# Fitting an antibody to an acidic, partly hydrophobic toxin surface

How do you cover greasy side chains when carboxylates sit right beside them? That was the problem at this largely helical site. Hydrophobic groups generally benefit from burial, whereas an acid stripped of its water needs a polar partner in return.

The target was a toxin from Gammaproteobacteria, possibly just one domain of it: MNYRLTAPAKEDLLSIWEYTTDRWNEQQADQYIDTLDTRFVWLTNTSSQWNPRPEIGDGIYTFPEQSHVIVFWELQSDIEILRVLHRRMDLQRHF

The starting binder was an antibody Fv: VH: QVQLQQPGSELVRPGASVKLSCKASGYNLTSNESHWVKQRPGQGLEWIGNIYLRHGNINYNEKFKRKATLTVDTSSNTAYMELSSLTSEDSAVYFCTVNLTPYWGQGTSVTVSS VL: DVVMTQTPLSLPVSLGDQASISCRSSQSALNIIGINFLHWYLQKPGQSPKLLIYKASNRASGVPDRFSGSGSGTDFTLKISRVEAEDLGVYFCSQKRHALATFGGGTKLEIK

Predicted starting complex, target first:
Amino acid sequence: MNYRLTAPAKEDLLSIWEYTTDRWNEQQADQYIDTLDTRFVWLTNTSSQWNPRPEIGDGIYTFPEQSHVIVFWELQSDIEILRVLHRRMDLQRHF
Amino acid sequence: QVQLQQPGSELVRPGASVKLSCKASGYNLTSNESHWVKQRPGQGLEWIGNIYLRHGNINYNEKFKRKATLTVDTSSNTAYMELSSLTSEDSAVYFCTVNLTPYWGQGTSVTVSS
Amino acid sequence: DVVMTQTPLSLPVSLGDQASISCRSSQSALNIIGINFLHWYLQKPGQSPKLLIYKASNRASGVPDRFSGSGSGTDFTLKISRVEAEDLGVYFCSQKRHALATFGGGTKLEIK
């Protein structure tokens, strides 16, 4: 099982990197992006830990990582990362 | 100003251990990575490992996994590397450094001699 | 593990020459947002390495604009447009894409 990023998810990650760089520094931003990457890989190996979110959409799962929530679904035995949103956002509004 | 202070040299016997220090000033080691690098005379740079306490991460080059032990003392803002079971192949300069910055210690020259 | 290969191992030059050093990584240095984690250092005799170029193409503070970095993924180049005496020494590339870092074997820039 592998993972892939949608175009919106890549844009979310870039925005997170830019915000973190401006708020703290580039090194912390680089480390946080690597933490998210490690979590995406972990999700491909731990499907028992996926949190179903049918109120957001059929087949949608989430998983928290620090200040963000990873929104994803399963596609042909891989996972596709749909969004990476701040945990205080209203997830239904963004879908 | 950020400085990484290392002792200049250590003379040790084969089979012993040595604990190298890297004292940071103007830079918080608790929330940042510290790295250790080996350089034998006339040789290239060899990454030993890093430690990042904020996330509990310690990573080693496989070659050094049974040779080196990395720690950080937060109260003194000092990184340490202990080298065990010393041989002549461990005679080298050892640098501490922070990734993506110009902050390198001046290096500690370790000489393993009978 | 990632292997970093530098060429040439020795680069004899005359002052004022253009110099070019190559670094190849066995695995991509790109992260998931397209940033290359490939860095260049200069080490002069008896000194610690000094950062020249970070993330493939960004000059570190105080580095003259005659130094430039280029490339992406697995193939990278450091160029010096006009070599000066202060540029002599050993150049290293390094890569840290994930938890582990590696250095290239070095390129000695010296007067022919």

Every structure and outcome here was computed, and no verdict on binding was checked by experiment. Residues are numbered sequentially along each chain, without a standard antibody scheme. A script chose the mutations, and each mutant was compared with the parent, the best design up to that point.

## VH N57L

Let's begin in CDR-H2, where VH N57 had no lasting contact with the toxin. Leucine brought a predicted gain, and this mutant became the parent.

L57 lay against target T38, R39 and W42, probably supplying a nonpolar surface that suited the tryptophan and the carbon portions of its neighbors. Other contacts shifted too. VH Y52 traded packing on target Q31 for T35, which VH H55 also reached. VL R97 lost its salt bridge to target D37, and VH E33 ended up near target D34.

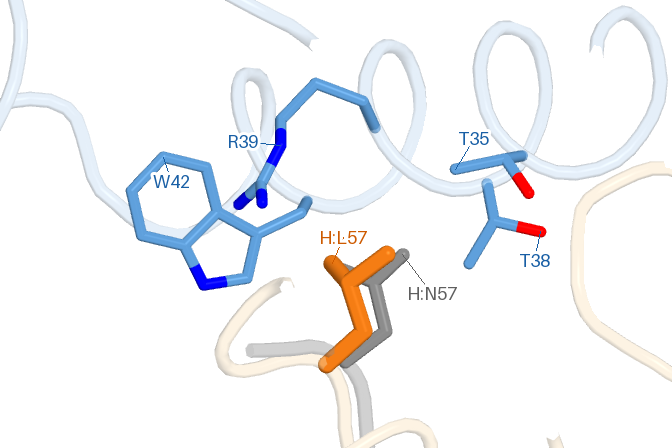
VH N57L near target T35, T38, R39 and W42, with the old binder laid onto the new pose, the old side chain gray, the new one orange and target residues blue. These views use one predicted model apiece and draw its polar contacts as dashes; the text counts only contacts that most of the models share.

## VL N31H

Over in CDR-L1, VL N31 only grazed target I33. With histidine there, computed binding fell sharply, and no reliable pose emerged. So faint a contact doesn't explain that result, though the ring may have disturbed the loop's shape.

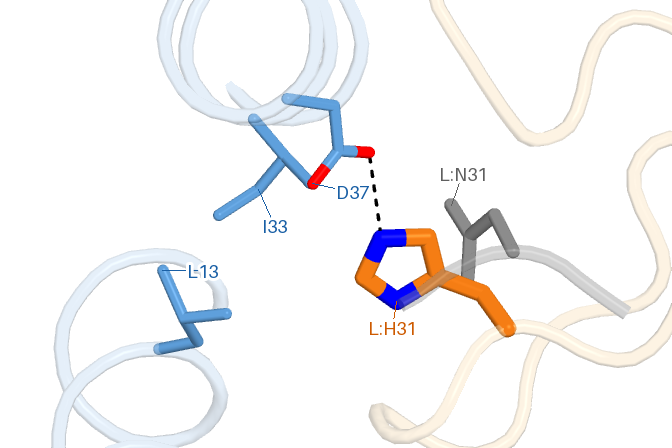
VL N31H with target L13, I33 and D37.

## VL K55N

VL K55, in CDR-L2, formed salt bridges with target E26 and D30 and also rested against D30. Changing it to asparagine caused a large predicted loss, leaving the placement of the antibody uncertain. A short, neutral amide presumably could replace neither the reach nor the charge of lysine.

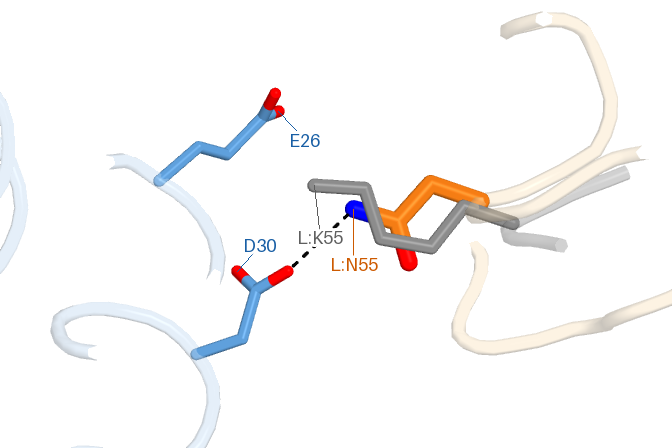
VL K55N beside target E26 and D30.

## VH E33Y

VH E33, in CDR-H1, held its negative charge close to that of target D34. The tyrosine mutant came out far behind in the prediction, with no trustworthy model of the complex. It removed the like charge, but the ring may have been too bulky for the space.

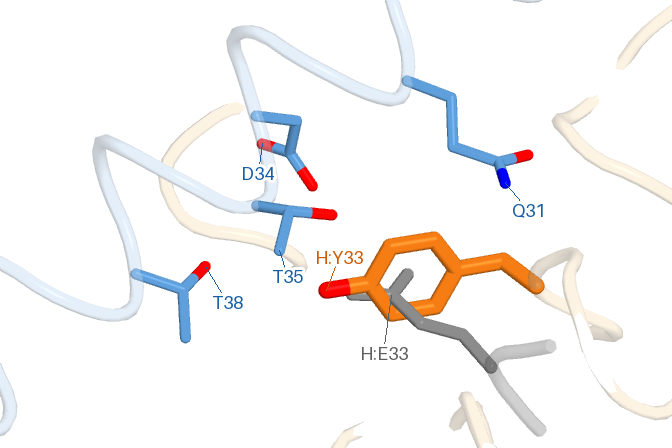
VH E33Y with target Q31, D34, T35 and T38.

## VH L57R and VL H98T

Here the mutations came as a pair. VH L57 covered target T38, R39 and W42. VL H98, in CDR-L3, leaned on target Y3 and hydrogen-bonded to Y3 and D37, with a backbone hydrogen bond to D37 as well.

Computed binding dropped steeply, and the complex could not be modelled with confidence. An arginine next to target R39 could be repelled, but we can't separate that from the loss of the histidine.

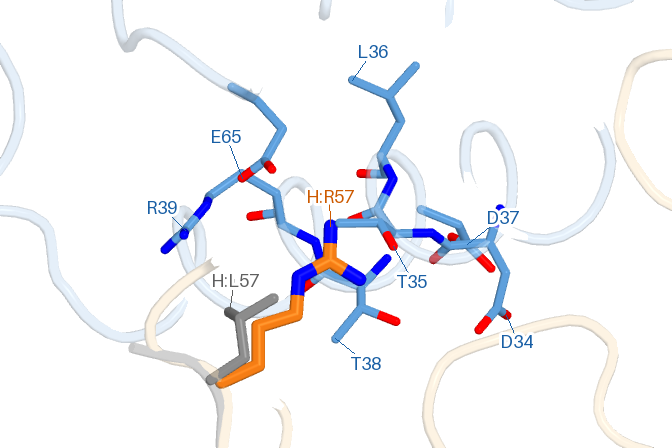
VH L57R, with the mutant laid onto the parent's pose, near target D34, T35, T38, R39 and E65.

## VL H98P

This mutant changed only VL H98, the partner of target Y3 and D37. With proline, the prediction stayed about level, and the parent was kept.

P98 nestled against target D37 and V41, while VL A99 lost touch with target T38 and V41. The new packing may have offset what was given up, so the histidine's hydrogen bonds appeared replaceable.

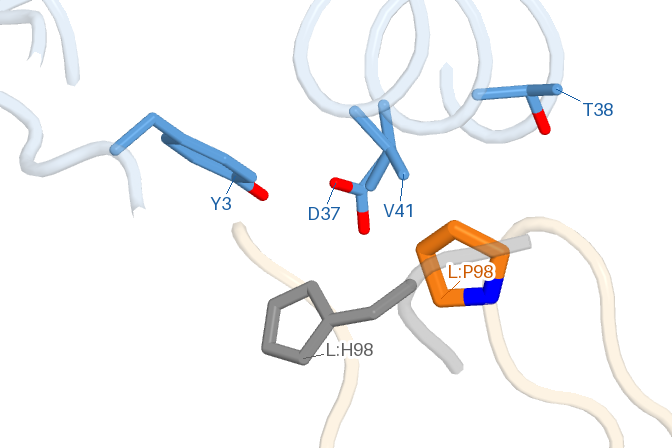
VL H98P among target Y3, D37, T38 and V41.

## VL I32T

Back in CDR-L1, VL I32 sat among target L13, I33, D37 and F40. Threonine produced a severe predicted loss and no dependable pose. It keeps isoleucine's branching but is smaller and carries a hydroxyl, so it probably filled this mostly hydrophobic pocket poorly.

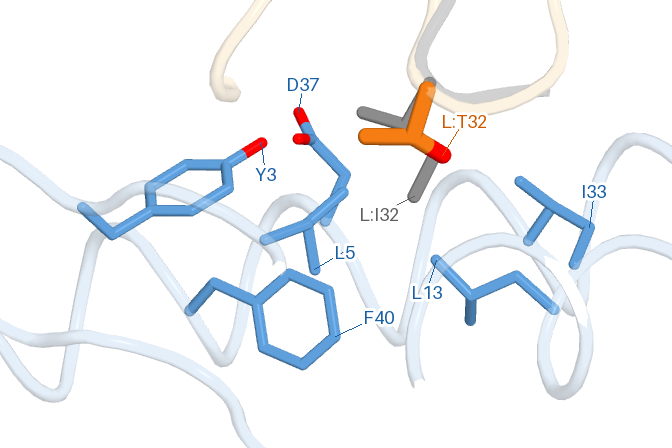
VL I32T with target Y3, L5, L13, I33, D37 and F40.

## VH E33Q

Now recall VH E33, still facing the like charge of target D34. With glutamine, computed binding went up, and the mutation was carried forward.

Q33 hydrogen-bonded to D34. An amide of nearly the same shape as the acid had likely turned repulsion into attraction. Set beside tyrosine, it suggested that the replacement had to fit as well as shed the charge.

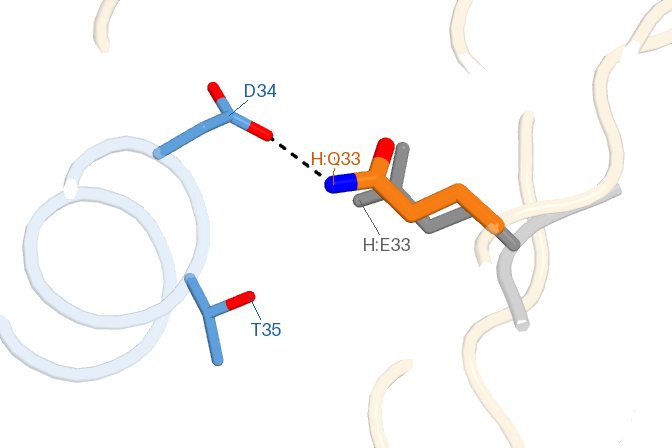
VH E33Q next to target D34 and T35.

## VH S34V and VL I33V

VH S34 had no persistent contact with the toxin, while VL I33 lay on target L13, W17 and I33. Both became valine. The mutant came out ahead in the prediction and took over as parent.

VL V33 kept those partners and added target L14, whereas VH V34 still made no steady contact. The shorter VL side chain may have seated better, or the VH valine may have firmed up its own surroundings. Neither was tested alone, so the credit belonged to the pair.

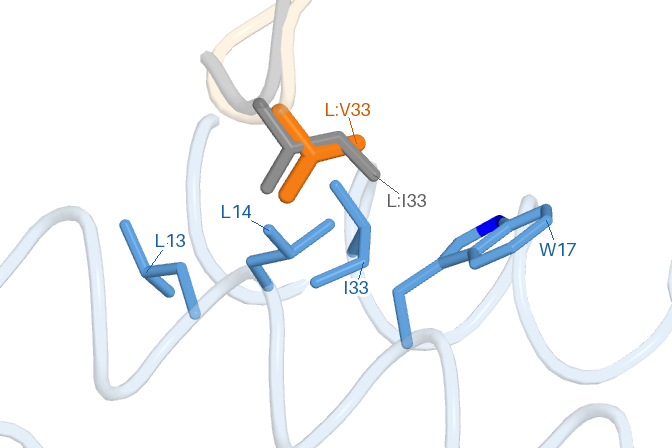
VL I33V against target L13, L14, W17 and I33.

## VH H55P and VL H98G

VH H55 touched target T35 and Q66, hydrogen-bonded to E65, and made a backbone hydrogen bond with R39. VL H98 still engaged target Y3 and D37. Replacing them with proline and glycine, respectively, gave a predicted loss.

P55 retained T35 and the backbone bond but let go of E65 and Q66. G98 made only backbone hydrogen bonds, to target D37 and T38, and VL A99 lost its packing. VH Y52 picked up contacts with target D34 and T38, apparently too little to compensate. Either mutation could have been responsible.

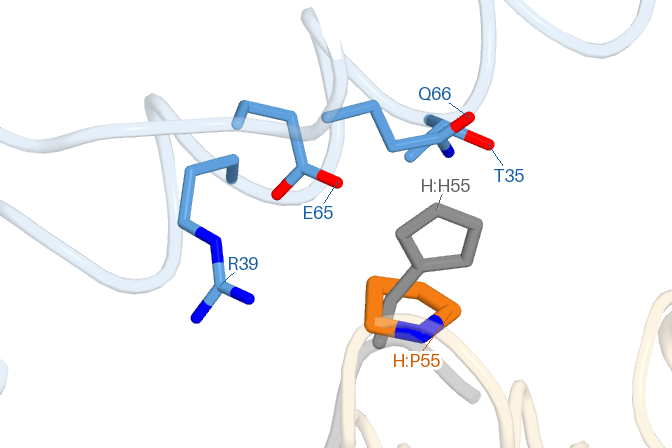
VH H55P with target T35, R39, E65 and Q66.

## VL I32K and VL K96S

In this parent, VL I32 contacted target L5, L13, I33 and D37, and VL K96 lay against target D34 in a salt bridge. Lysine at 32 with serine at 96 fell far behind in the prediction, yielding no credible pose. The pair put a charge into a greasy pocket and took another away from an acid, and either could have been costly.

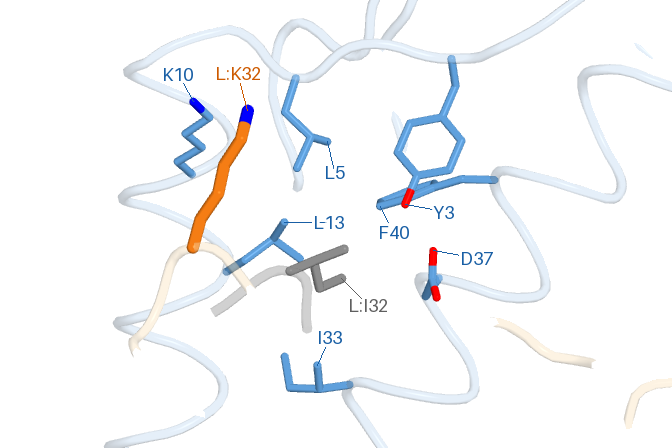
VL I32K, with the mutant laid onto the parent's pose, near target L5, K10, L13, I33, D37 and F40.

## VL I32V

What about removing just a methylene from VL I32, still lodged among target L5, L13, I33 and D37? Computed binding went down a long way.

V32 reached the others but lost target I33. Elsewhere, VL K55 stopped packing on target D30, VL H98 lost a hydrogen bond to target D37, and VL A99 left target V41. Since valine is also nonpolar, the pocket seemed to need isoleucine's full size.

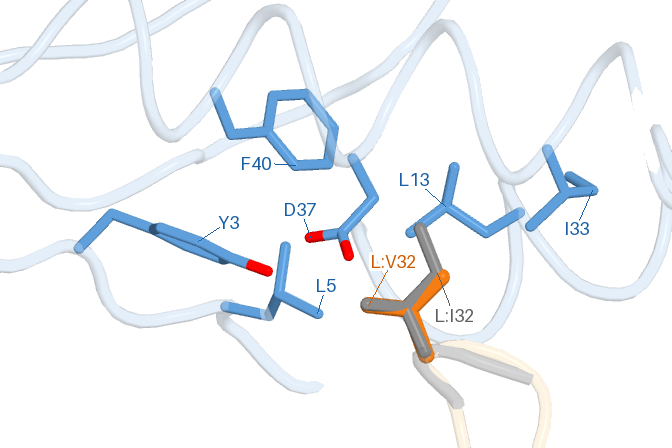
VL I32V with target Y3, L5, L13, I33, D37 and F40.

## VH N32S

VH N32, in CDR-H1, merely brushed target Q31. The change to serine was a predicted loss. S32 brushed Q31 in much the same way, so the contacts offered no explanation.

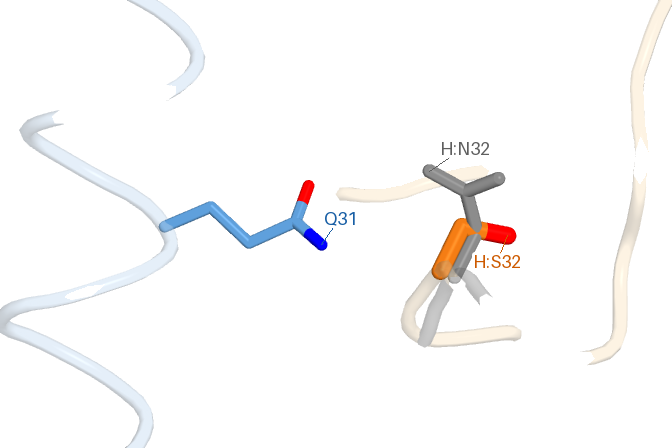
VH N32S beside target Q31.

## VL F37R

VL F37 rested its ring against target D30. The arginine mutant finished behind the parent in the prediction.

R37 formed a salt bridge with target D34 but gave up D30. VL K55 and K96 lost their packing on those aspartates, and VL H98 lost its hydrogen bond to target Y3 while gaining packing on D37. With K96 already serving D34, another cation probably added less than the ring had provided.

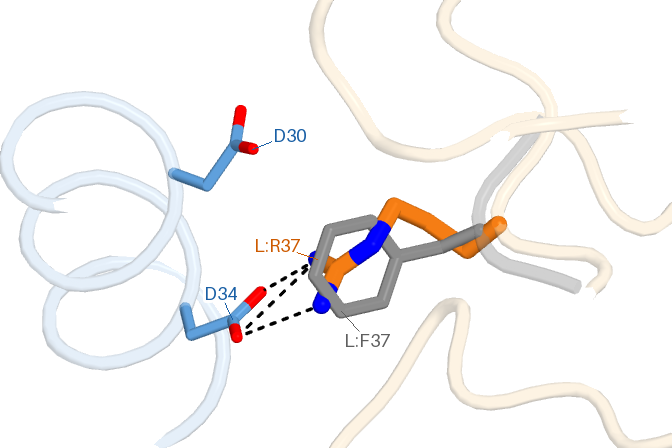
VL F37R with target D30 and D34.

## VH H55Y

This time VH H55, with its contacts to target T35, R39, E65 and Q66, was mutated alone. Tyrosine lowered computed binding.

Y55 preserved the packing and the backbone bond, but its side chain hydrogen-bonded to Q66 instead of E65. VL H98 also lost a hydrogen bond to target D37. The proline had likewise missed E65, hinting that this acid was histidine's valuable partner.

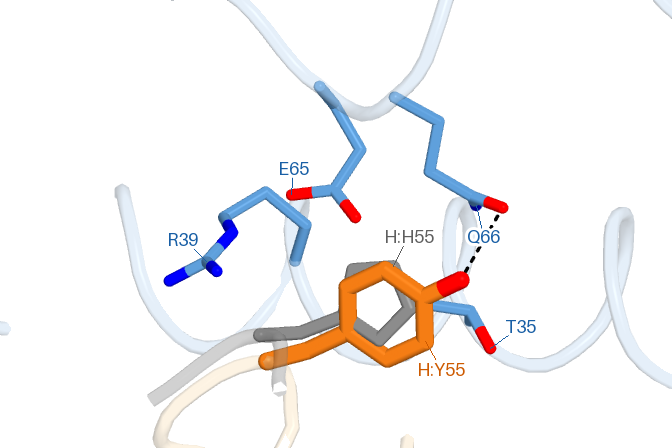
VH H55Y among target T35, R39, E65 and Q66.

## VH L57F

We return to VH L57, on target T38, R39 and W42. Phenylalanine left computed binding essentially unchanged, and leucine stayed.

F57 held the same partners and reached target T35, but VH Y52 lost its own contact with T35. The larger ring seemed mainly to redistribute the packing.

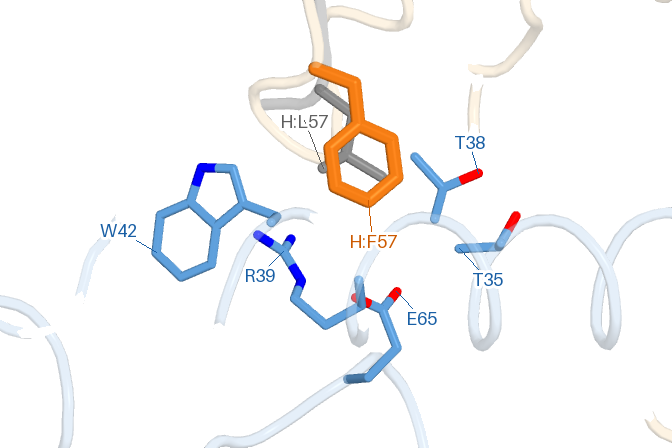
VH L57F with target T35, T38, R39, W42 and E65.

## VH Y52I and VL I35W

VH Y52 leaned on target T35, and VL I35 on target W17. Isoleucine at the former and tryptophan at the latter led to a heavy predicted loss, with no convincing arrangement of the complex. Removing one ring might have left a gap, or adding the other might have caused crowding; the pair couldn't tell us which.

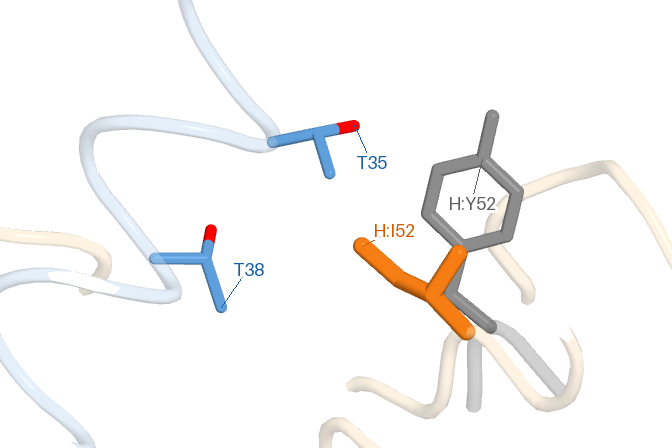
VH Y52I near target T35 and T38.

## What this target wanted from a binder

The best design carried VH E33Q, S34V and N57L together with VL I33V. It came out far ahead of the start in the prediction, with a confidently modelled interface.

Its sequence was: VH: QVQLQQPGSELVRPGASVKLSCKASGYNLTSNQVHWVKQRPGQGLEWIGNIYLRHGLINYNEKFKRKATLTVDTSSNTAYMELSSLTSEDSAVYFCTVNLTPYWGQGTSVTVSS VL: DVVMTQTPLSLPVSLGDQASISCRSSQSALNIVGINFLHWYLQKPGQSPKLLIYKASNRASGVPDRFSGSGSGTDFTLKISRVEAEDLGVYFCSQKRHALATFGGGTKLEIK

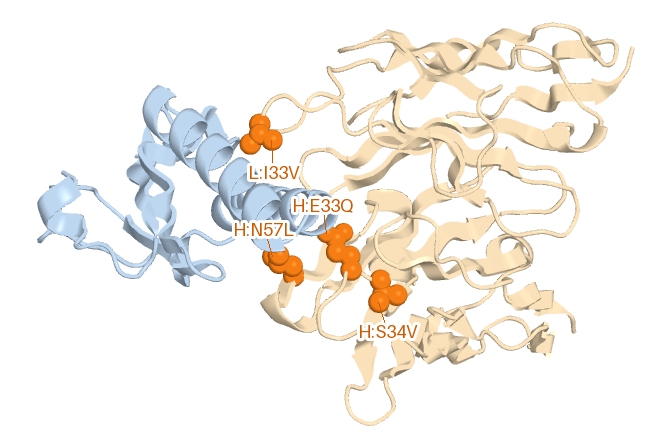
The whole final complex, with the target pale blue, the binder pale orange and side chains that differ from the start as orange spheres.

So what did the predictions favor? On the hydrophobic patch, they favored closely fitted aliphatic side chains: isoleucine at VL 32 among target L5, L13 and I33, with VL V33 and I35 covering target W17. VH V34 came along with VL V33, its own contribution unresolved. Near target W42, VH 57 suited a nonpolar residue, leucine or phenylalanine.

At the acids, they favored specific partners: lysine at VL 55 for target E26 and D30, glutamine at VH 33 for target D34, and histidine at VH 55 for target E65. Phenylalanine was preferred at VL 37, while VL 98 accepted histidine or proline. VL K96 and VH Y52 also contributed contacts but, like VL I35, were never mutated alone.

The predictions argued against shrinking VL I32, removing the charge of VL K55, placing an acid or a bulky ring at VH 33, and assuming that an extra salt bridge would help. They also favored keeping the asparagines at VL 31 and VH 32, even though both hardly touched the toxin.